Varying a helical minibinder against a bacterial DUF3597 protein

The surface that this minibinder covers on its target, a bacterial DUF3597 domain-containing protein, is built from helices rich in leucine and other nonpolar residues, together with the adjoining loops. The loops contribute a tryptophan, and both loops and helices carry charged groups. The binder has 77 residues in three helices, the second of which supplies much of the contact.

Target sequence: MLNDLAAKNPQQLNWRTSIVDLLKLLDLDSSLHARQGLADELHYTGDKNDSASMNIWLHKQVIKKLEENGGKVPADLKD

Starting binder sequence: SRESMRRAARNIAEMVAKGEFTAEEMIMFIKYFRGVYKSLHRIAKKAGDKKAAREYYREAASLKLLLKFLKEELRNQ

All structures and binding effects described here are computed, and none has been measured. Each variant is made from the current lead and compared with it, beginning with the starting design. Residues belong to the binder unless identified as the target's.

The first variant combines R34K and V36Y in helix 2, where R34 grazes target D79 and V36 rests against target L38 and E41. Predicted binding is much weaker, and no reliable complex emerges. Tyrosine may be too large for the space that valine occupies, but the two substitutions cannot be judged separately.

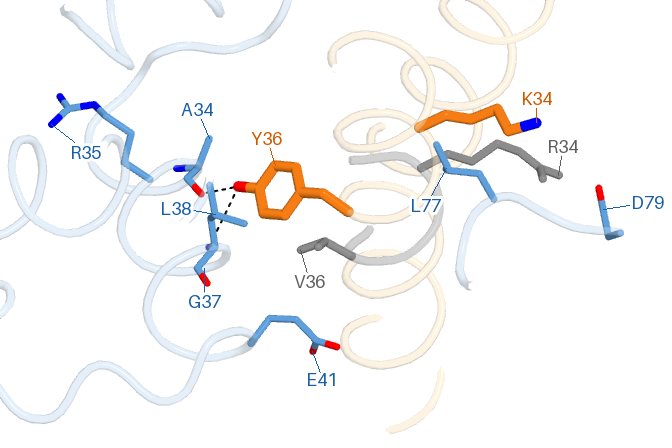
V36Y and R34K are shown near target L38, E41 and D79, with old side chains in gray, new ones in orange and target residues in blue. Here and below, any dashes link polar atoms that lie close in one sampled model; the text counts only contacts that most of the models share.

S39R replaces a helix 2 serine that forms a hydrogen bond with target E41. This variant is predicted to bind far worse. Arginine beside glutamate looks attractive by charge, but the binder's placement becomes uncertain, leaving no contacts to explain the result.

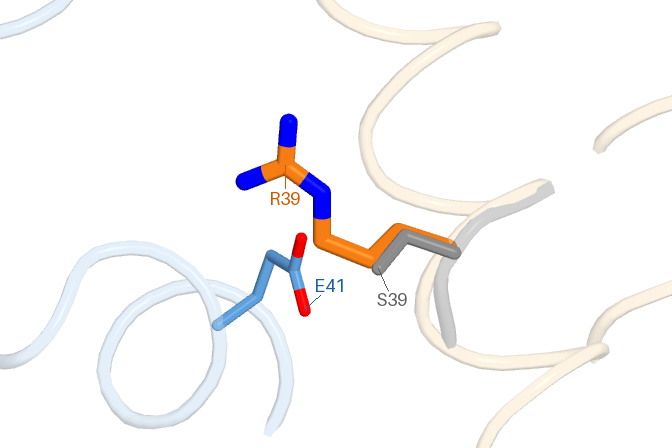
S39R is shown beside target E41, with the variant overlaid on the earlier design's pose.

The next variant pairs M28F with E55F. M28, in helix 2, lies against target K65 and L66, while E55, in helix 3, has no consistent contact. The pair is predicted to boost binding, and both substitutions enter the current lead. F28 keeps the methionine's partners and adds target V73 and P74, while F55 meets target D29 and A34. E59 also no longer sits close to the like charge of target D29. Broader packing and less repulsion could both contribute.

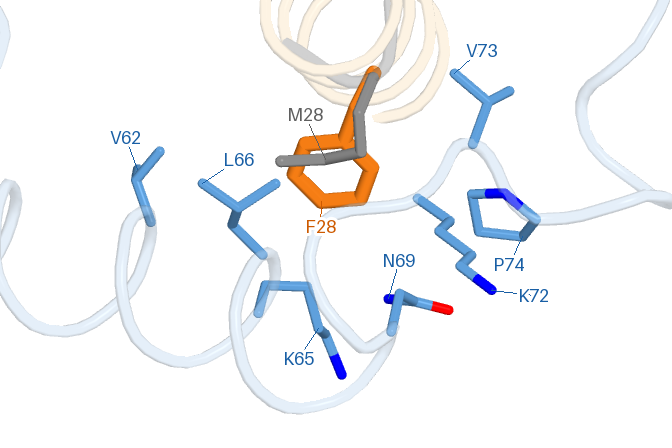
M28F is shown among target K65, L66, V73 and P74.

F29Y and Y37F add a hydroxyl to one helix 2 ring and remove it from another. F29 sits among target W15, L22, V62, I63 and L66, and Y37 touches target L28 and L38. The result is expected to be a much weaker binder. With no dependable model of the complex, this variant alone cannot show which change matters.

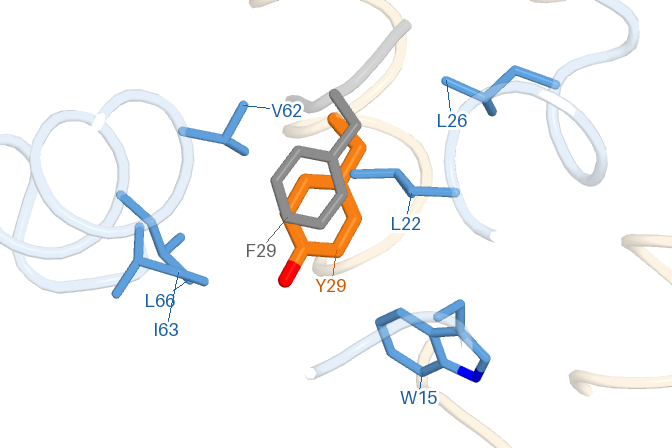
F29Y, from the paired variant, is shown with target W15, L22, V62, I63 and L66.

F29Y is then made alone, at the same nonpolar patch. Predicted binding is again far weaker, so this substitution is sufficient for a large loss. Y29 retains target W15, L22, V62 and L66 but no longer reaches target I63. A likely cost is burial of the hydroxyl, which gives up water without gaining a hydrogen bond to the target.

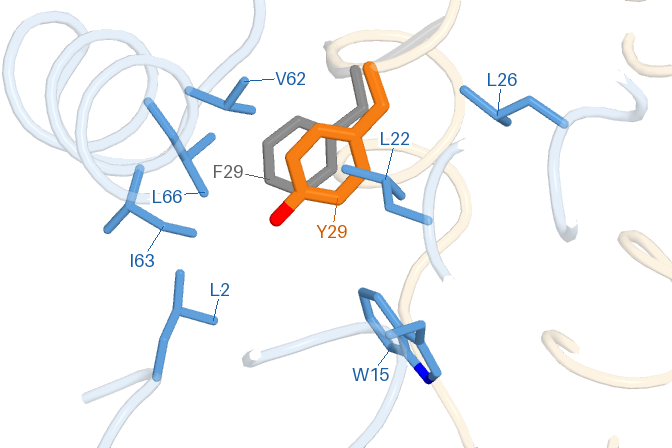
F29Y alone is shown with target W15, L22, V62, I63 and L66.

S4H changes a helix 1 serine hydrogen-bonded to target D27, and its companion Y37M changes the ring lying on target L28 and L38. Together they are predicted to diminish binding sharply. H4 only brushes target D27, and M37 keeps just a marginal contact with target L38. Either the missing hydrogen bond or the reduced packing could be responsible.

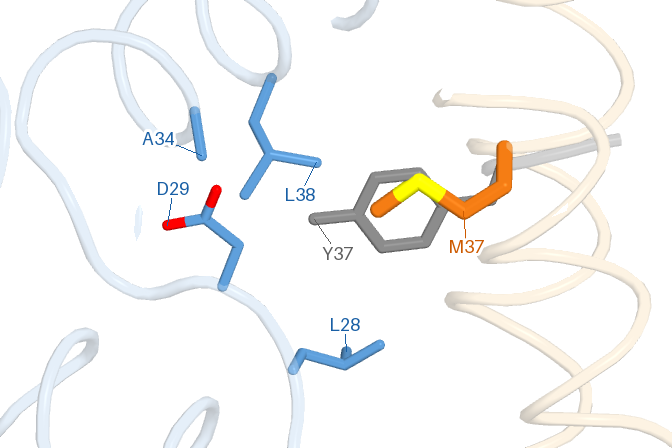
Y37M is shown near target L28, D29, A34 and L38.

F28V and K31R lie about a turn apart in helix 2. F28 spans target K65, L66, V73 and P74, while K31 rests on target L77 and K78 and forms a hydrogen bond to the backbone of the former. The variant is predicted to bind much worse. V28 reaches only target L66, and R31 has no persistent partner. Valine is probably too short here, and keeping the positive charge at 31 does not preserve the lysine's contacts.

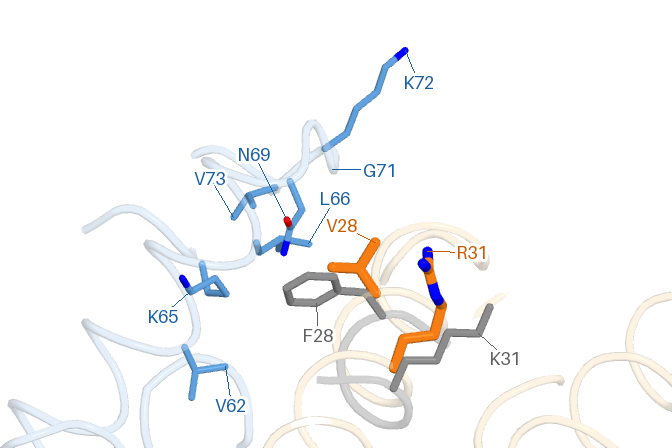
F28V and K31R are shown with target K65, L66, N69 and V73.

E20F is combined with L66A. The loop residue E20 lightly touches target N9, W15 and R16, and the binder's L66, in helix 3, leans on target L26. Predicted binding is far weaker, with no trustworthy bound arrangement. A ring in a largely polar setting and the loss of leucine packing are both possible causes.

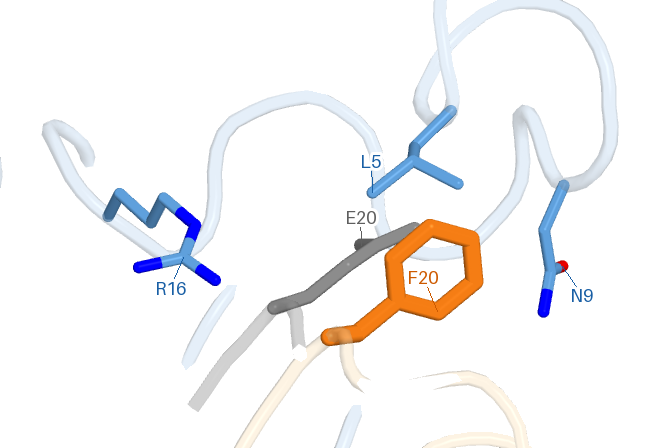
E20F is shown near target L5, N9 and R16.

F29L puts a smaller hydrophobic side chain in place of the ring surrounded by target W15, L22, V62, I63 and L66. This variant is expected to be a stronger binder and becomes the current lead. The contacts do not explain the gain: L29 only skims target W15, L22, L26 and V62, and although A8 gains target D27, I27, K31 and Y32 lose some packing. Leucine may simply fit with less strain.

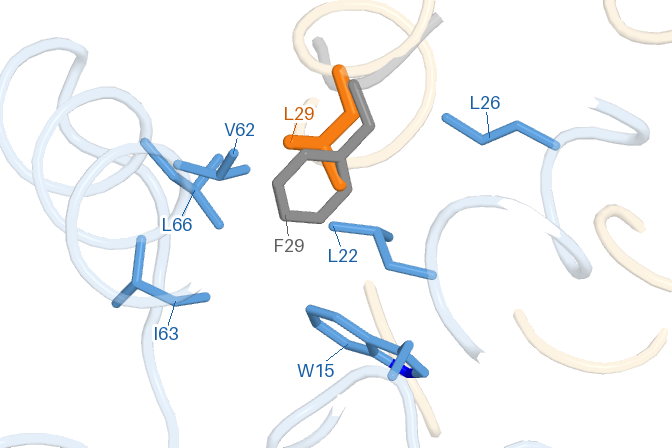
F29L is shown among target W15, L22, L26 and V62.

F21A shortens a loop residue lying on target W15 and L25, and it comes with S39R, at the serine bonded to target E41. Predicted binding is stronger, and both substitutions are carried forward. A21 still touches target W15, which M15 and M26 now reach too, while E24 gains target G71 and R39 forms a salt bridge with target E41. Removing the ring may let its neighbors settle around the tryptophan. Because S39R alone is strongly unfavorable in the starting design, its effect may depend on the surrounding sequence, and neither substitution can take sole credit.

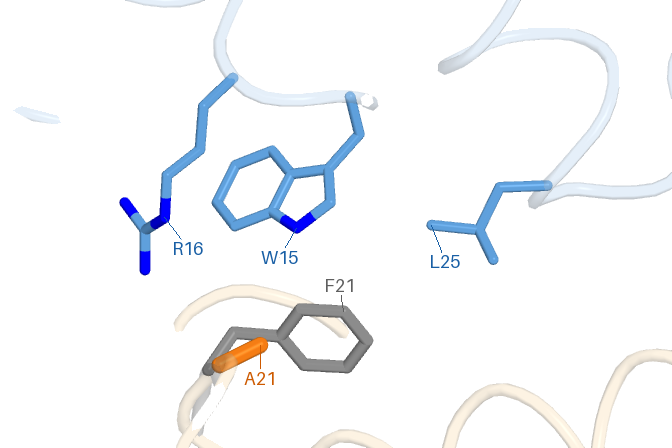
F21A is shown beside target W15, R16 and L25.

L29A trims the leucine, which in the current lead rests on target W15 and L22. The substitution is predicted to diminish binding. A29 makes only a glancing contact with target L26, and E24 loses target G71. A methyl group probably leaves too much of this hydrophobic site empty.

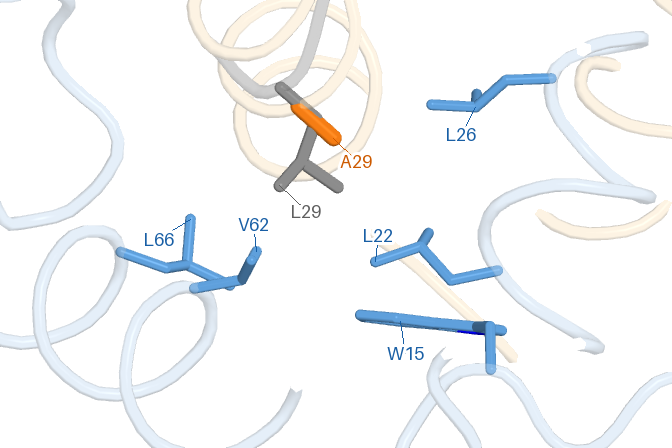
L29A is shown with target W15, L22 and L26.

E25L and M26Y alter neighbors early in helix 2. E25 forms a salt bridge with target R16 and touches target L66, while M26 contacts target W15. The variant is predicted to bind far worse. Both new side chains find nonpolar partners, L25 at target W15 and L66 and Y26 at target W15 and L26. However, the salt bridge disappears and L29 loses target W15, suggesting that the added packing comes at the expense of more useful interactions.

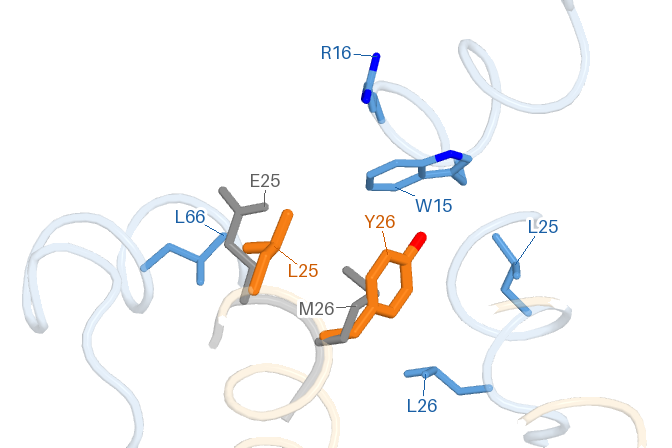
E25L and M26Y are shown with target W15, R16, L26 and L66.

F28I and R39I replace a ring now touching target K65, L66, N69 and P74 and the arginine paired with target E41. Predicted binding is weaker. I28 keeps target L66 and N69 but otherwise shifts to the target loop at G71, K72 and V73. I39 still touches target E41 but cannot complement its charge. Both the altered packing and the missing salt bridge may count.

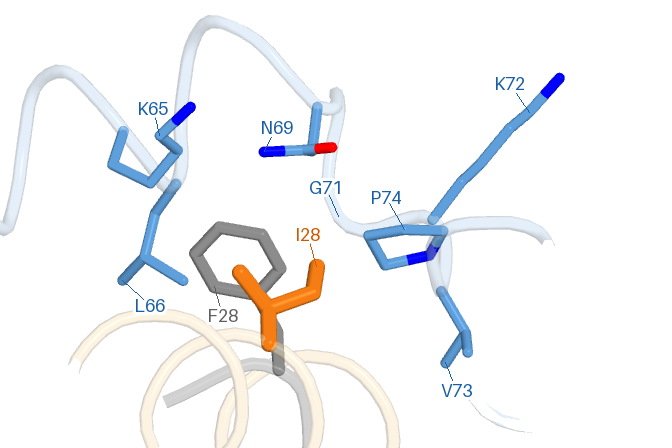
F28I is shown with target K65, L66, N69, V73 and P74.

Another variant joins I12Y, at a helix 1 contact with target L25, to Y37V, at the contact with target L28 and L38. It is expected to be a much weaker binder. Y12 stays on target L25 and adds hydrogen bonds to the backbone of target L25 and L26, but V37 has no lasting contact. As with the Y37M variant, lost packing at 37 is a plausible cause, though it is not isolated.

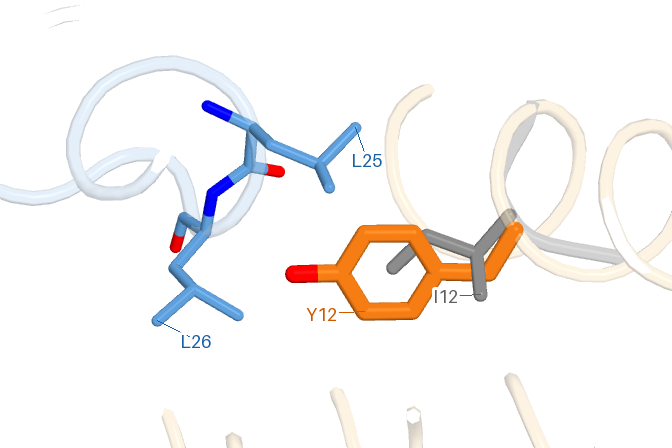
I12Y is shown beside target L25 and L26, with the old binder overlaid on the new pose.

A21I enlarges the loop residue on target W15, while F55L removes the ring next to target D29. This combination is predicted to bind worse. I21 keeps target W15, but M15 and M26 lose it. L55 makes no regular contact, and E59 again approaches the like charge of target D29. Features gained with F21A and E55F are thus reversed, which may account for the decline.

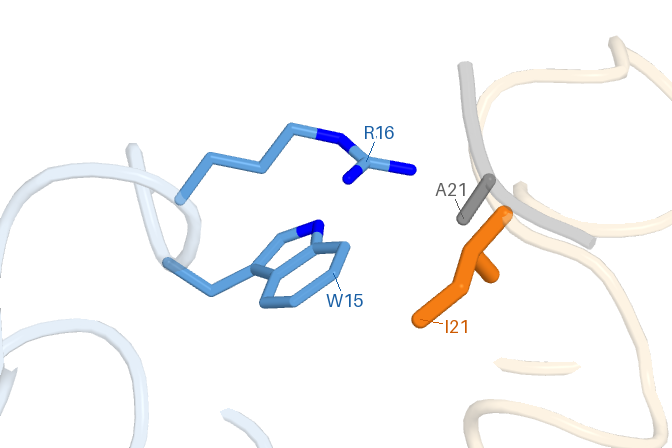
A21I is shown next to target W15 and R16.

K38D reverses the charge of a helix 2 residue that scarcely reaches target D79. Predicted binding is essentially unchanged, and the current lead stays as it is. D38 has no stable partner on the target, consistent with a peripheral position.

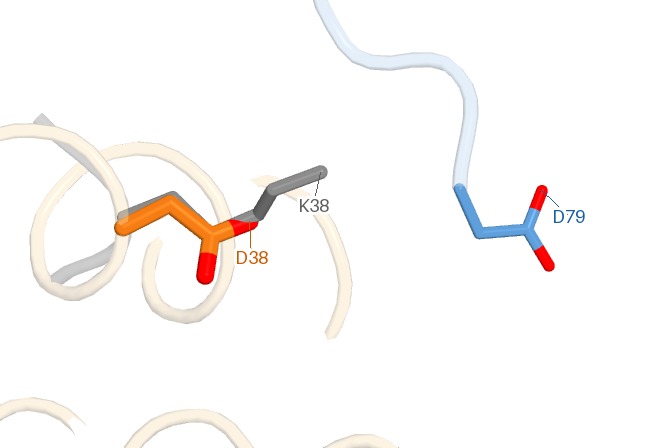
K38D is shown near target D79.

L29W enlarges the residue on target W15 and L22, and S62L changes a helix 3 serine in faint contact with target L28. The pair is predicted to diminish binding greatly. W29 meets target L22, V62, I63 and L66 but leaves target W15, and the binder's L62 finds no steady partner. K31 loses target L77 and Y37 loses target L28, so the bulky indole may displace helix 2, although S62L could contribute.

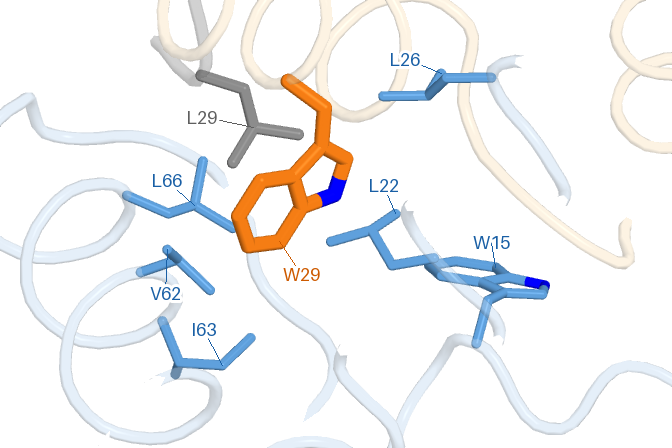
L29W is shown among target W15, L22, V62, I63 and L66.

K18A and K31F replace a helix 1 lysine with no sustained contact and a helix 2 lysine now lying on target V73 and L77. The variant is predicted to bind about equally well, and neither substitution is kept. A18 remains out of contact, while F31 retains the lysine's partners and adds target K78. The ring may simply stand in for the nonpolar stem of lysine.

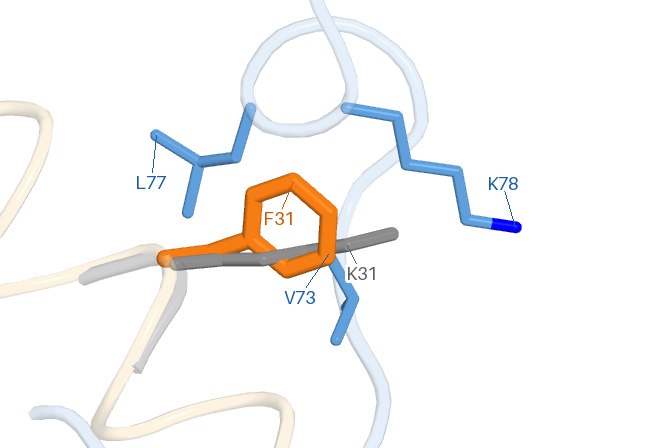
K31F is shown with target V73, L77 and K78.

The best design of the series carries F21A, M28F, F29L, S39R and E55F, and it is predicted to bind far better than the starting design, with a confidently modelled interface.

Final binder sequence: SRESMRRAARNIAEMVAKGEATAEEMIFLIKYFRGVYKRLHRIAKKAGDKKAARFYYREAASLKLLLKFLKEELRNQ

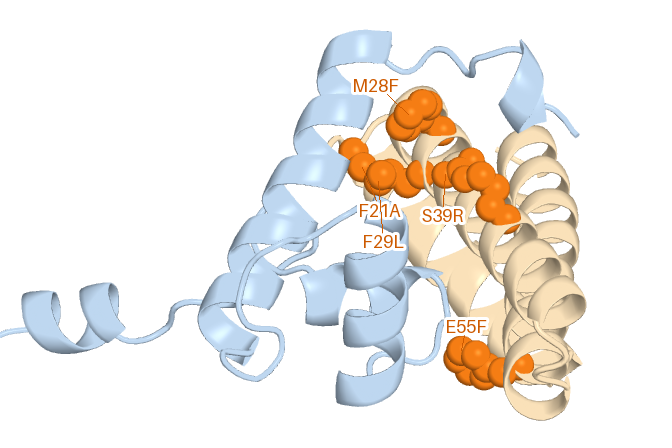
The final complex is shown with the target in pale blue, the binder in pale orange and the side chains that differ from the start as orange spheres.

Against this target, the predictions favor a hydrophobic face on helix 2 whose side chains are matched in size to their sites. The clearest case is position 29, where leucine ranks above both phenylalanine and alanine, tyrosine is strongly disfavored, and the variant with tryptophan fares poorly. Paired substitutions give less direct support for phenylalanine at 28, against target K65, L66 and P74, and tyrosine at 37, against target L28 and L38. Y32 and F33 also cover the target's nonpolar surface but are never varied.

Around this center, the favored design has a small residue at 21 beside target W15, nonpolar residues at 12, 15, 63 and 66 along target L25, L26 and L28, and phenylalanine at 55 beside target D29. Its polar contacts include S4 with target D27, E25 with target R16 and R39 with target E41, although the arginine is favored only in the company of other substitutions. Positions 18 and 38 appear tolerant, and 31 accepts lysine or phenylalanine. With the caution due to paired changes, the predictions argue against shrinking the rings at 28 and 37, adding a bulky ring at 36, and trading polar partners for extra hydrophobic contact.